# Nanobody mutations against a Pasteurella STAS-like protein

The target is a STAS-like domain-containing protein from Pasteurella, possibly a single domain of it. The site is mostly helical, with some loop residues, and mixes hydrophobic side chains with polar and charged ones.

Target sequence: METVKILEILGDSPMARSQAKTIAKILPHQGNIQVDFKDVQIVGQGFADQLFRVFKNEHPNVNLIPINMSEDVEFMVRHVGGI

Starting nanobody (VHH): QVQLVESGGGLVQPGGSLRLSCAASGSIGYFISMGWYRQAPGKQRELVAHILGYVIPEYADSVKGRFTISRDNAKNTVYLQMNSLKPEDTAVYYCNEEVEEDGDPDSPPVKIETSWGQGTQVTVSS

Structure prediction before any mutation:
């Protein structure tokens, strides 16, 4: 299972869709992938939507599993992903 | 707005090495990438190497294994270590930065600002 660590790639507050596209470039296009938000304080709606909705729709065999989310990060990821 | 300050070009024999540097200041927006393009006489400008985000390098196939890009995040500076230089590496090398200006999640299309340095000549000649 592959894990992508957001903090070291983008810092503690990724906001923009282009920043999510940076993550998407290095993700496998199938399988379970942990997305590690340790020490990430907040994410923008554009970032979360691009990663958890747009990328997932383009690659339906990928399962993104967010881990170590702050309350603010979890709120935004749930907001763009449905509930 | 943004200033990109390049250094390190020059004349070198085949098989030699050069190190380019580029420091960015005044960038506004959400950082995407910083790196190097090159343009030889009569050719189109092409990507050599860049760093996406703070850590992810990408290289043109023609330079893989010979060139190494790195970034000092505290100084907003990228370095291109060019080893095993060949005559076909002769070009003007341009520092490049891309940022997302707006960051508005609901306002497509995304606005990408691209900035360029003045260029530094690299000549590989026997």
């Amino acid at each position: 299972m592959e894990t992508v660590k957001i903090l070291e790639i983008l810092g503690d507050s990724p906001m923009a869709r282009s920043q999510a596209k940076t993550i998407a470039k290095i993700l496998p296009h199938q399988g379970n992938i942990q997305v590690d938000f340790k020490d990430v304080q907040i994410v923008g709606q554009g970032f979360a939507d691009q990663l958890f909705r747009v990328f997932k729709n383009e690659h339906p065999n990928v399962n993104l599993i967010p881990i170590n989310m702050s309350e603010d990060v979890e709120f935004m990821v749930r907001h763009v992903g449905g509930i | 707005q943004v200033q990109l300050v390049e250094s390190g070009g020059g004349l070198v024999q085949p098989g030699g090495s050069l190190r380019l540097s580029c420091a960015a200041s005044g960038s506004i927006g959400y950082f995407i990438s910083m790196g190097w393009y090159r343009q030889a006489p009569g050719k189109q400008r092409e990507l050599v190497a860049h760093i996406l985000g703070y850590v992810i390098p990408e290289y043109a196939d023609s330079v893989k294994g010979r060139f190494t890009i790195s970034r000092d995040n505290a100084k907003n500076t990228v370095y291109l270590q060019m080893n095993s230089l060949k005559p076909e590496d002769t070009a003007v090398y341009y520092c490049n930065e891309e940022v997302e200006e707006d960051g508005d999640p609901d306002s497509p299309p995304v606005k990408i600002e691209t900035s360029w340095g003045q260029g530094t000549q690299v000549t590989v000649s026997s």

All structures and binding effects here are computed, and none is measured. Numbering runs sequentially along each chain, not by an antibody scheme. Residues belong to the binder unless marked as the target's. Each design is made from the best so far, called the template, and compared with it.

## CDR1 and its neighbouring loops

The Y30H+F31S+V55S+E58Y variant is predicted to engage the target far less strongly than the starting template. In the template, Y30 rests on target M15 and A16, F31 grazes target Q19, V55 lies against target E8 and I9, and E58 forms a salt bridge with target K25. The variant cannot be placed reliably, so the cost of removing that charge or those nonpolar surfaces is unresolved.

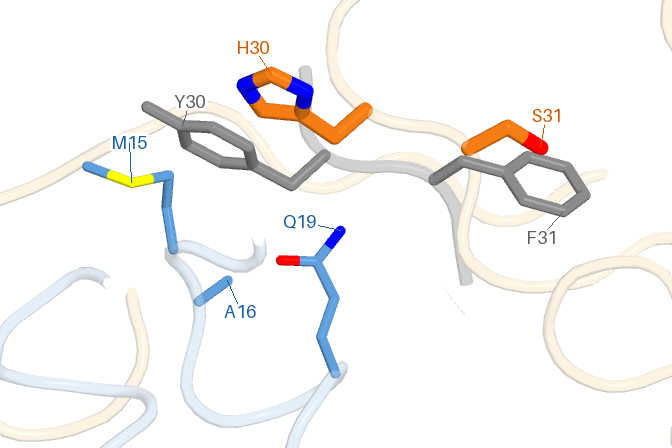
Y30H+F31S overlaid on the template pose, with old side chains gray, new ones orange, and target M15, A16 and Q19 blue. Throughout, dashed lines are the polar contacts of just the one model drawn; the text goes by what most predictions agree on, which may be fewer bonds.

The Y30E+F31Y+G103E+P108Y form is predicted to grip more tightly and becomes the template. E30 still meets target M15 and A16, Y31 gains a backbone hydrogen bond to target Q19, and E103 has no stable partner. Y108 now lies against target R17 and hydrogen bonds to it, a pairing that suits an aromatic ring bearing a hydroxyl. Elsewhere, Y54 reaches target G11 and V110 reaches target R17, while E100 loses its packing against target S18. No single mutation can take the credit.

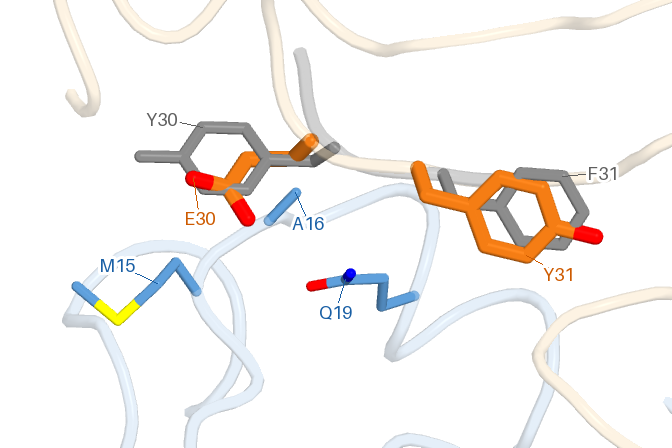
Y30E+F31Y beside target M15, A16 and Q19.

## CDR2 and the patch around target I9

For I32V+L52I+G53V, predicted binding strength shrinks sharply, and no dependable pose emerges. In the template, I32 contacts target S18, L52 contacts target K25, and G53 skims target I9, L10 and T22. A valine replacing glycine might crowd that space or strain the loop, though the other mutations could also contribute.

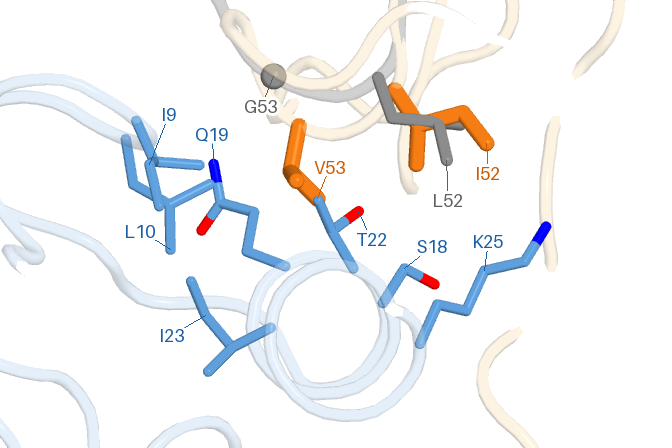
G53V+L52I overlaid on the template pose near target I9, L10, T22 and K25.

The set L52I+Y54R+V55T+Y108E underperforms the template by a wide predicted margin, leaving its placement uncertain. Y54 normally covers target I9, L10 and G11, with a hydrogen bond between its backbone and that of target I9. Arginine plausibly suits this nonpolar patch poorly, and Y108E also removes the ring that meets target R17.

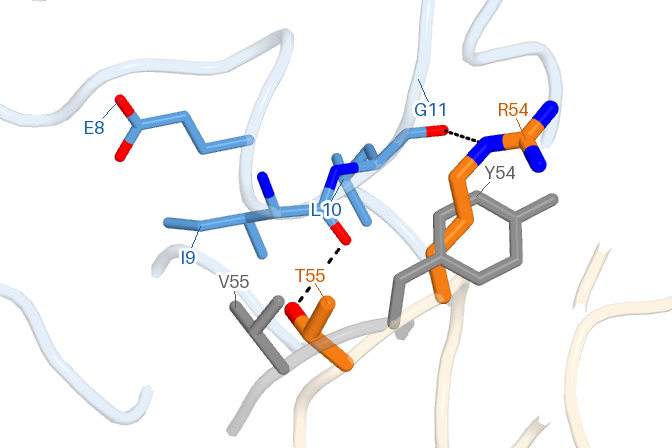
Y54R+V55T beside target E8, I9, L10 and G11.

The Y31L+V55W+D106Y+I112Q variant is expected to engage far less strongly than the template and has no trustworthy pose. D106 and I112 only brush target Q45 and S18, respectively. Suspicion therefore falls more on losing the tyrosine near target Q19, or on fitting a bulky tryptophan against target E8 and I9.

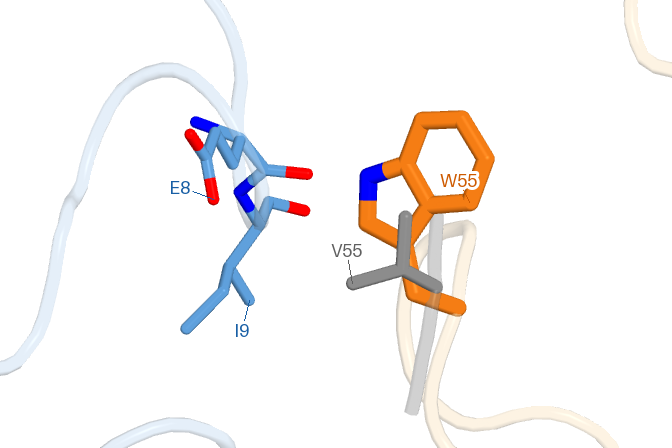
V55W beside target E8 and I9.

## CDR3 near target R17 and K21

The V110E form grips more tightly in the prediction and becomes the template. Where valine leaned on target R17, glutamate forms a salt bridge with target K21. This mutation stands alone, so the gain belongs to it, probably because an acidic side chain complements this basic stretch of helix.

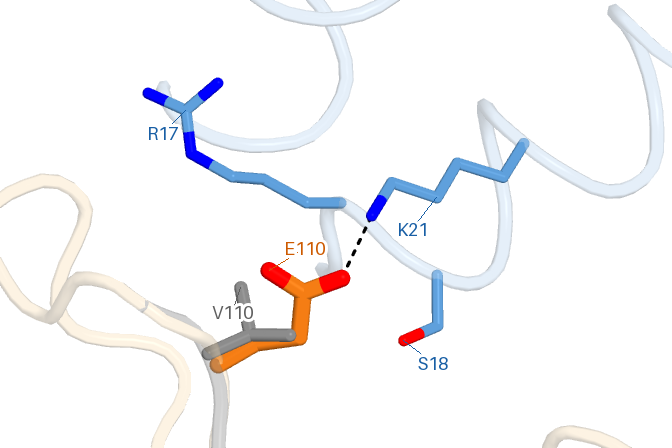
V110E beside target R17, S18 and K21.

## Contacts across the three loops

For Y54T+V55Q+E100Y, computed binding strength falls steeply, with no reliable pose. Y54T removes the ring over target I9, L10 and G11, and V55Q makes its neighbour polar. E100Y removes a carboxylate that hydrogen bonds to both the backbone and side chain of target S18. Either region could account for the loss.

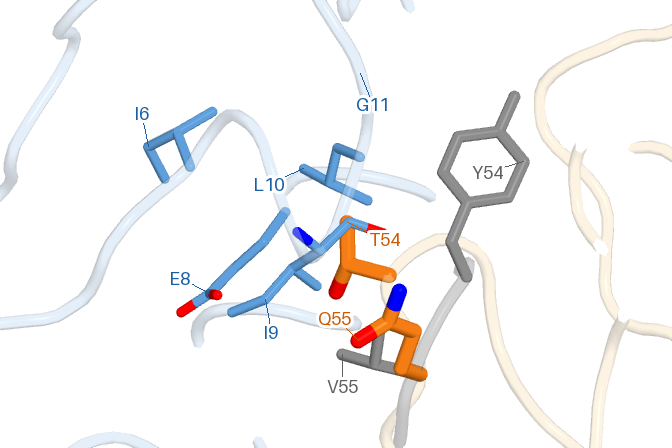
Y54T+V55Q overlaid on the template pose near target E8, I9, L10 and G11.

The set I28S+V55L+E101V is predicted to outperform the template and is carried forward. L55 touches target E8 and I9 just as valine did, and positions 28 and 101 have no persistent target contact before or after. Leucine may fit the surface better, but the contacts do not explain the gain.

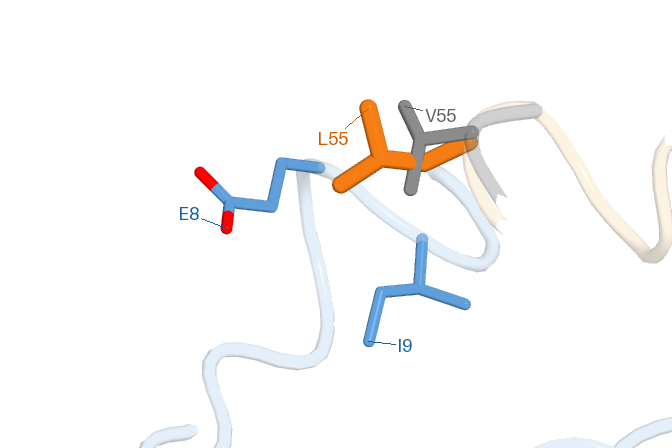
V55L beside target E8 and I9.

The Y31L+G53S+I56L+P105E variant is modelled as engaging far less strongly than the new template, and its position is unresolved. Besides altering Y31 and G53, it reshapes I56, which sits against target I9 and I26. It also replaces P105, which touches target Q45 and makes a backbone hydrogen bond to target R17. With all three loops changed, the cause stays open.

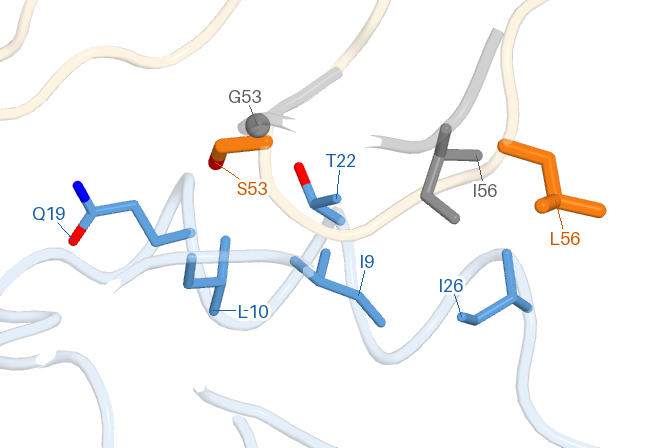
I56L+G53S overlaid on the template pose near target I9, L10, T22 and I26.

The Y31K+G53A+E100R+E103H form is predicted to grip far less tightly and finds no convincing pose. In the current template, E103 contacts target A16, while E100 nestles against target A16 and S18 and keeps its hydrogen bonds. Arginine cannot accept hydrogen bonds as glutamate does, and added positive charge may be unwelcome near target R17.

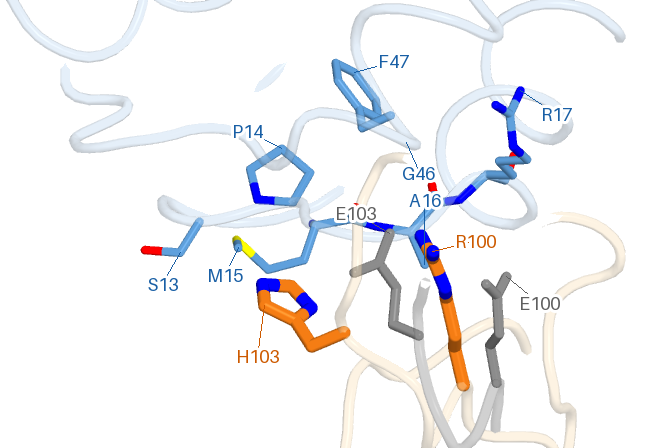
E100R+E103H overlaid on the template pose near target M15, A16 and R17.

For E30Y+L55I+E100D+E110P, expected binding strength drops greatly. Y30 adds contact with target Q19, and I55 keeps leucine's partners. The shorter D100 still hydrogen bonds to target S18 but no longer to its backbone, while P110 touches that serine and gives up the salt bridge to target K21. P105 shifts from target R17 and Q45 to target M15 and A16. The lost polar contacts of CDR3 are a likely cause.

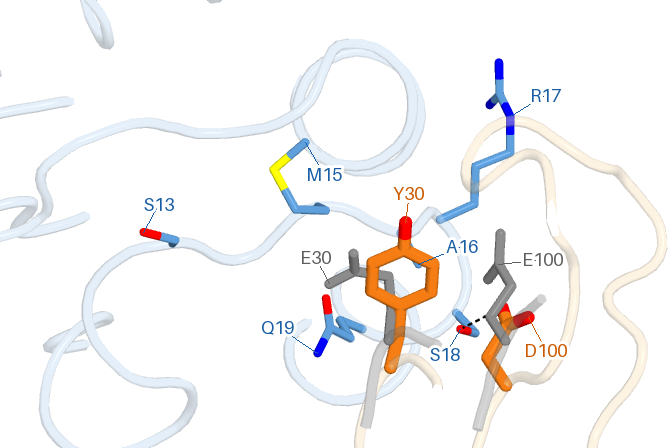
E30Y+E100D beside target M15, A16, S18 and Q19.

## Positions 30 and 31, with CDR2

Y31S alone underperforms the template by a large computed margin. The backbone hydrogen bond to target Q19 disappears, and a new hydrogen bond from E30 to that glutamine does not compensate. Serine has the same backbone atoms, so the tyrosine side chain probably helps hold the loop where the bond can form.

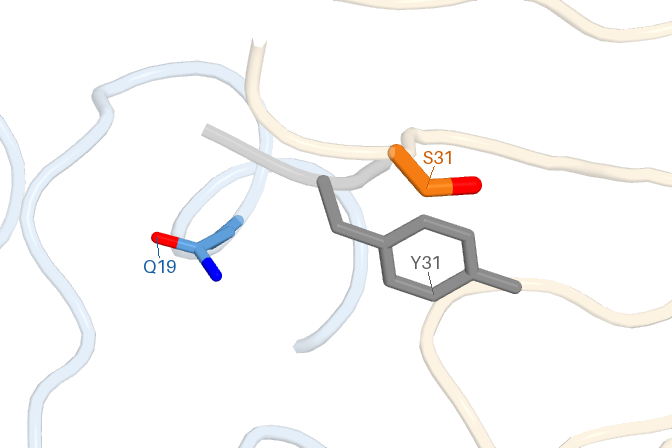
Y31S beside target Q19.

The E30R+Y54F+L55I variant is predicted to engage less strongly than the template. R30 still meets target M15 and A16, F54 retains tyrosine's packing and backbone bond, and I55 stays on target E8 and I9. These unchanged contacts leave the decline unexplained.

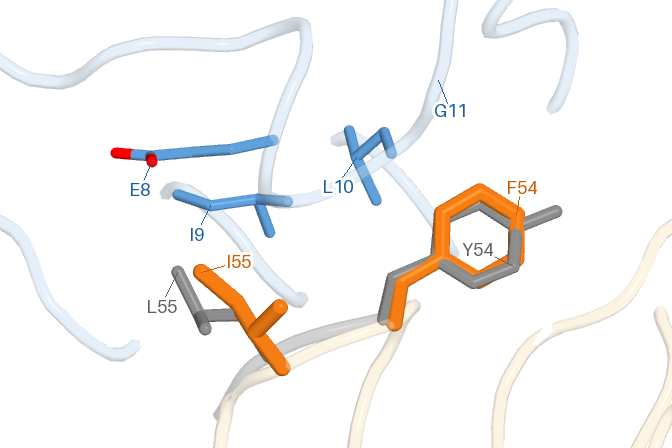
Y54F+L55I beside target E8, I9, L10 and G11.

The E30S form is expected to grip about as tightly, and the template stays. Glutamate rests on target M15 and A16, whereas serine only grazes them and target Q19. Neither close packing nor negative charge seems essential at position 30.

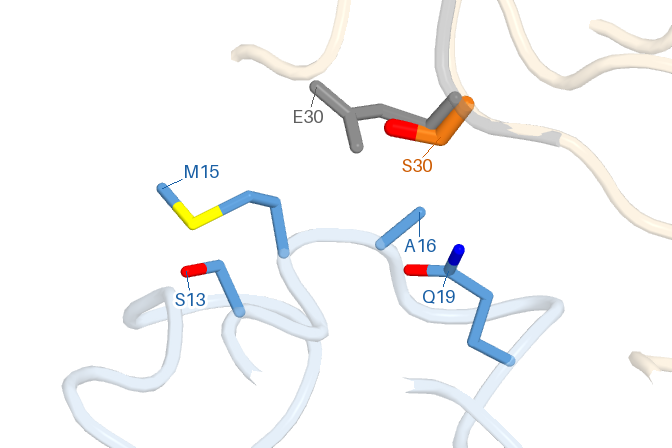
E30S beside target S13, M15, A16 and Q19.

## The CDR2 and CDR3 surfaces

For Y54F+E103N+P105T, predicted binding strength persists at about the same level, and the mutations are not kept. F54 preserves the contacts with target I9, L10 and G11, suggesting that the hydroxyl is dispensable. N103 loosens its contact with target A16, and T105 loses proline's contacts with target R17 and Q45, apparently at little net cost.

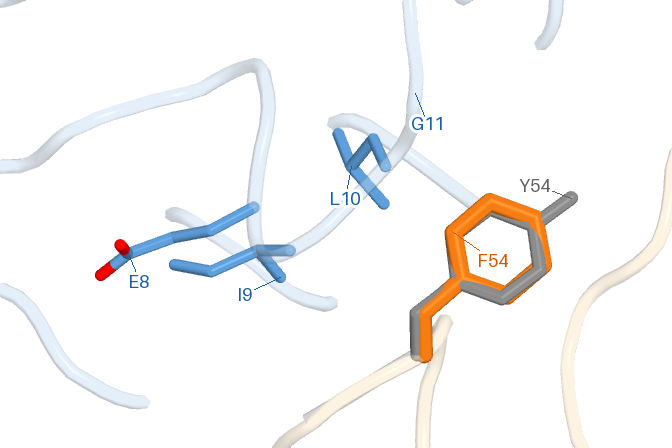
Y54F beside target E8, I9, L10 and G11.

The set I32A+L55M+E58Y+E100Q falls far below the template in the prediction and cannot be positioned with confidence. It trims I32 beside target S18, changes the side chain on target E8 and I9, and neutralizes the glutamates facing target K25 and S18. Losing those charges is a plausible cause, but neither is tested alone.

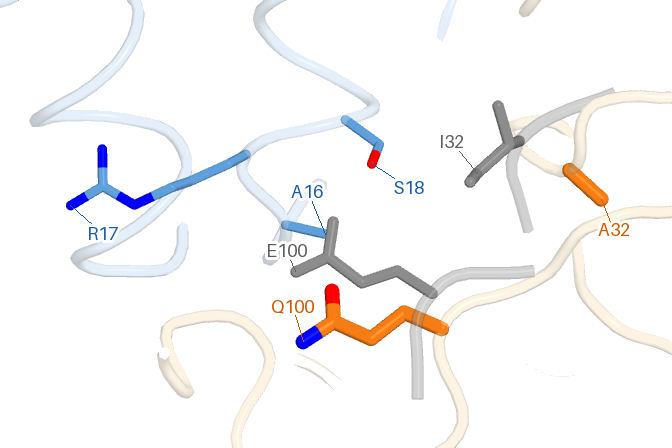
E100Q+I32A overlaid on the template pose near target A16, R17 and S18.

The L55I variant is computed to engage about as strongly as the template, which keeps leucine. Both isomers lie against target E8 and I9. Since Y54F also appears in a design that matches the template, E30R becomes the likeliest source of the decline in E30R+Y54F+L55I, although a combined effect remains possible.

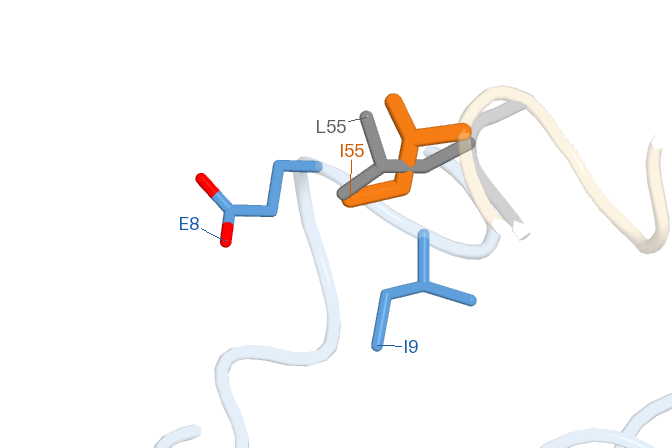
L55I beside target E8 and I9.

The I32S+I56Y+P105Y+E110S form is predicted to grip far less tightly, with no settled pose. S110 cannot make the salt bridge to target K21, and S32 offers less surface to target S18. Tyrosines may also be too bulky where I56 meets target I9 and I26, or where P105 meets target R17 and Q45.

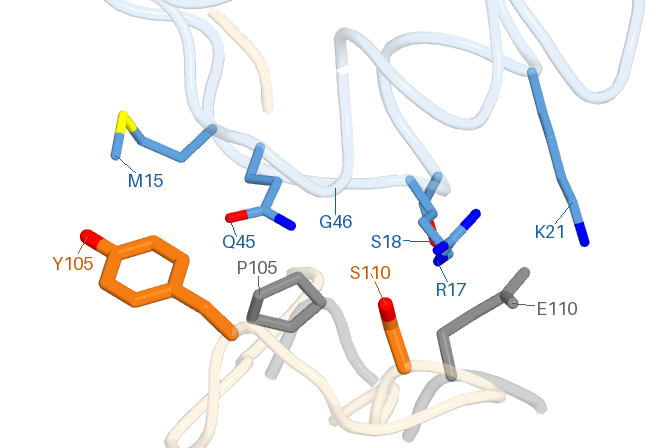
P105Y+E110S overlaid on the template pose near target R17, S18, K21 and Q45.

## The whole interface

The best design carries I28S+Y30E+F31Y+V55L+E101V+G103E+P108Y+V110E. It is predicted to bind far better than the starting nanobody, and its interface is modelled with confidence.

Final sequence: QVQLVESGGGLVQPGGSLRLSCAASGSSGEYISMGWYRQAPGKQRELVAHILGYLIPEYADSVKGRFTISRDNAKNTVYLQMNSLKPEDTAVYYCNEEVEVDEDPDSYPEKIETSWGQGTQVTVSS

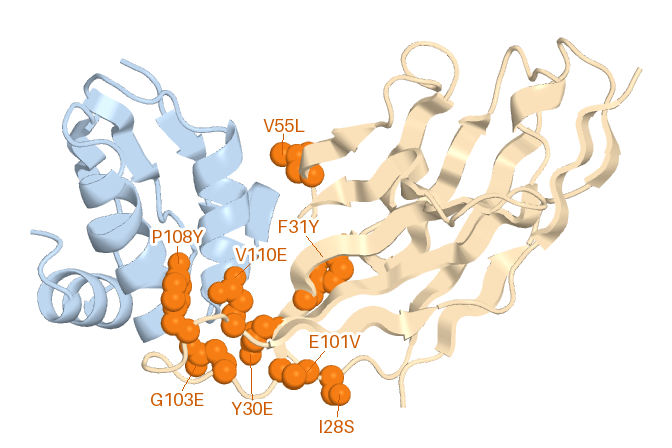
The final complex, with the target pale blue, the binder pale orange, and side chains that differ from the start as orange spheres.

The predictions most clearly favor tyrosine at position 31, with its backbone bond to target Q19, and glutamate at 110, paired with target K21. Single mutations support both. Evidence from combined mutations also favors E100 at target S18, E58 opposite target K25, Y108 against target R17, and a nonpolar I32.

On the patch around target I9, the models favor an aromatic ring at 54 and leucine or isoleucine at 55, alongside the original L52, G53 and I56, which are never varied alone. Position 30 accepts serine as well as glutamate, and positions 103 and 105 appear to tolerate modest polar replacements.

The predictions argue against shrinking Y31 to serine. Less directly, they disfavor adding a side chain at G53, removing the ring at 54, shortening or neutralizing E100, and introducing positive charge. Overall, they favor a binder that covers the hydrophobic patch with CDR2 and presents glutamates to the helix running from target R17 to K25.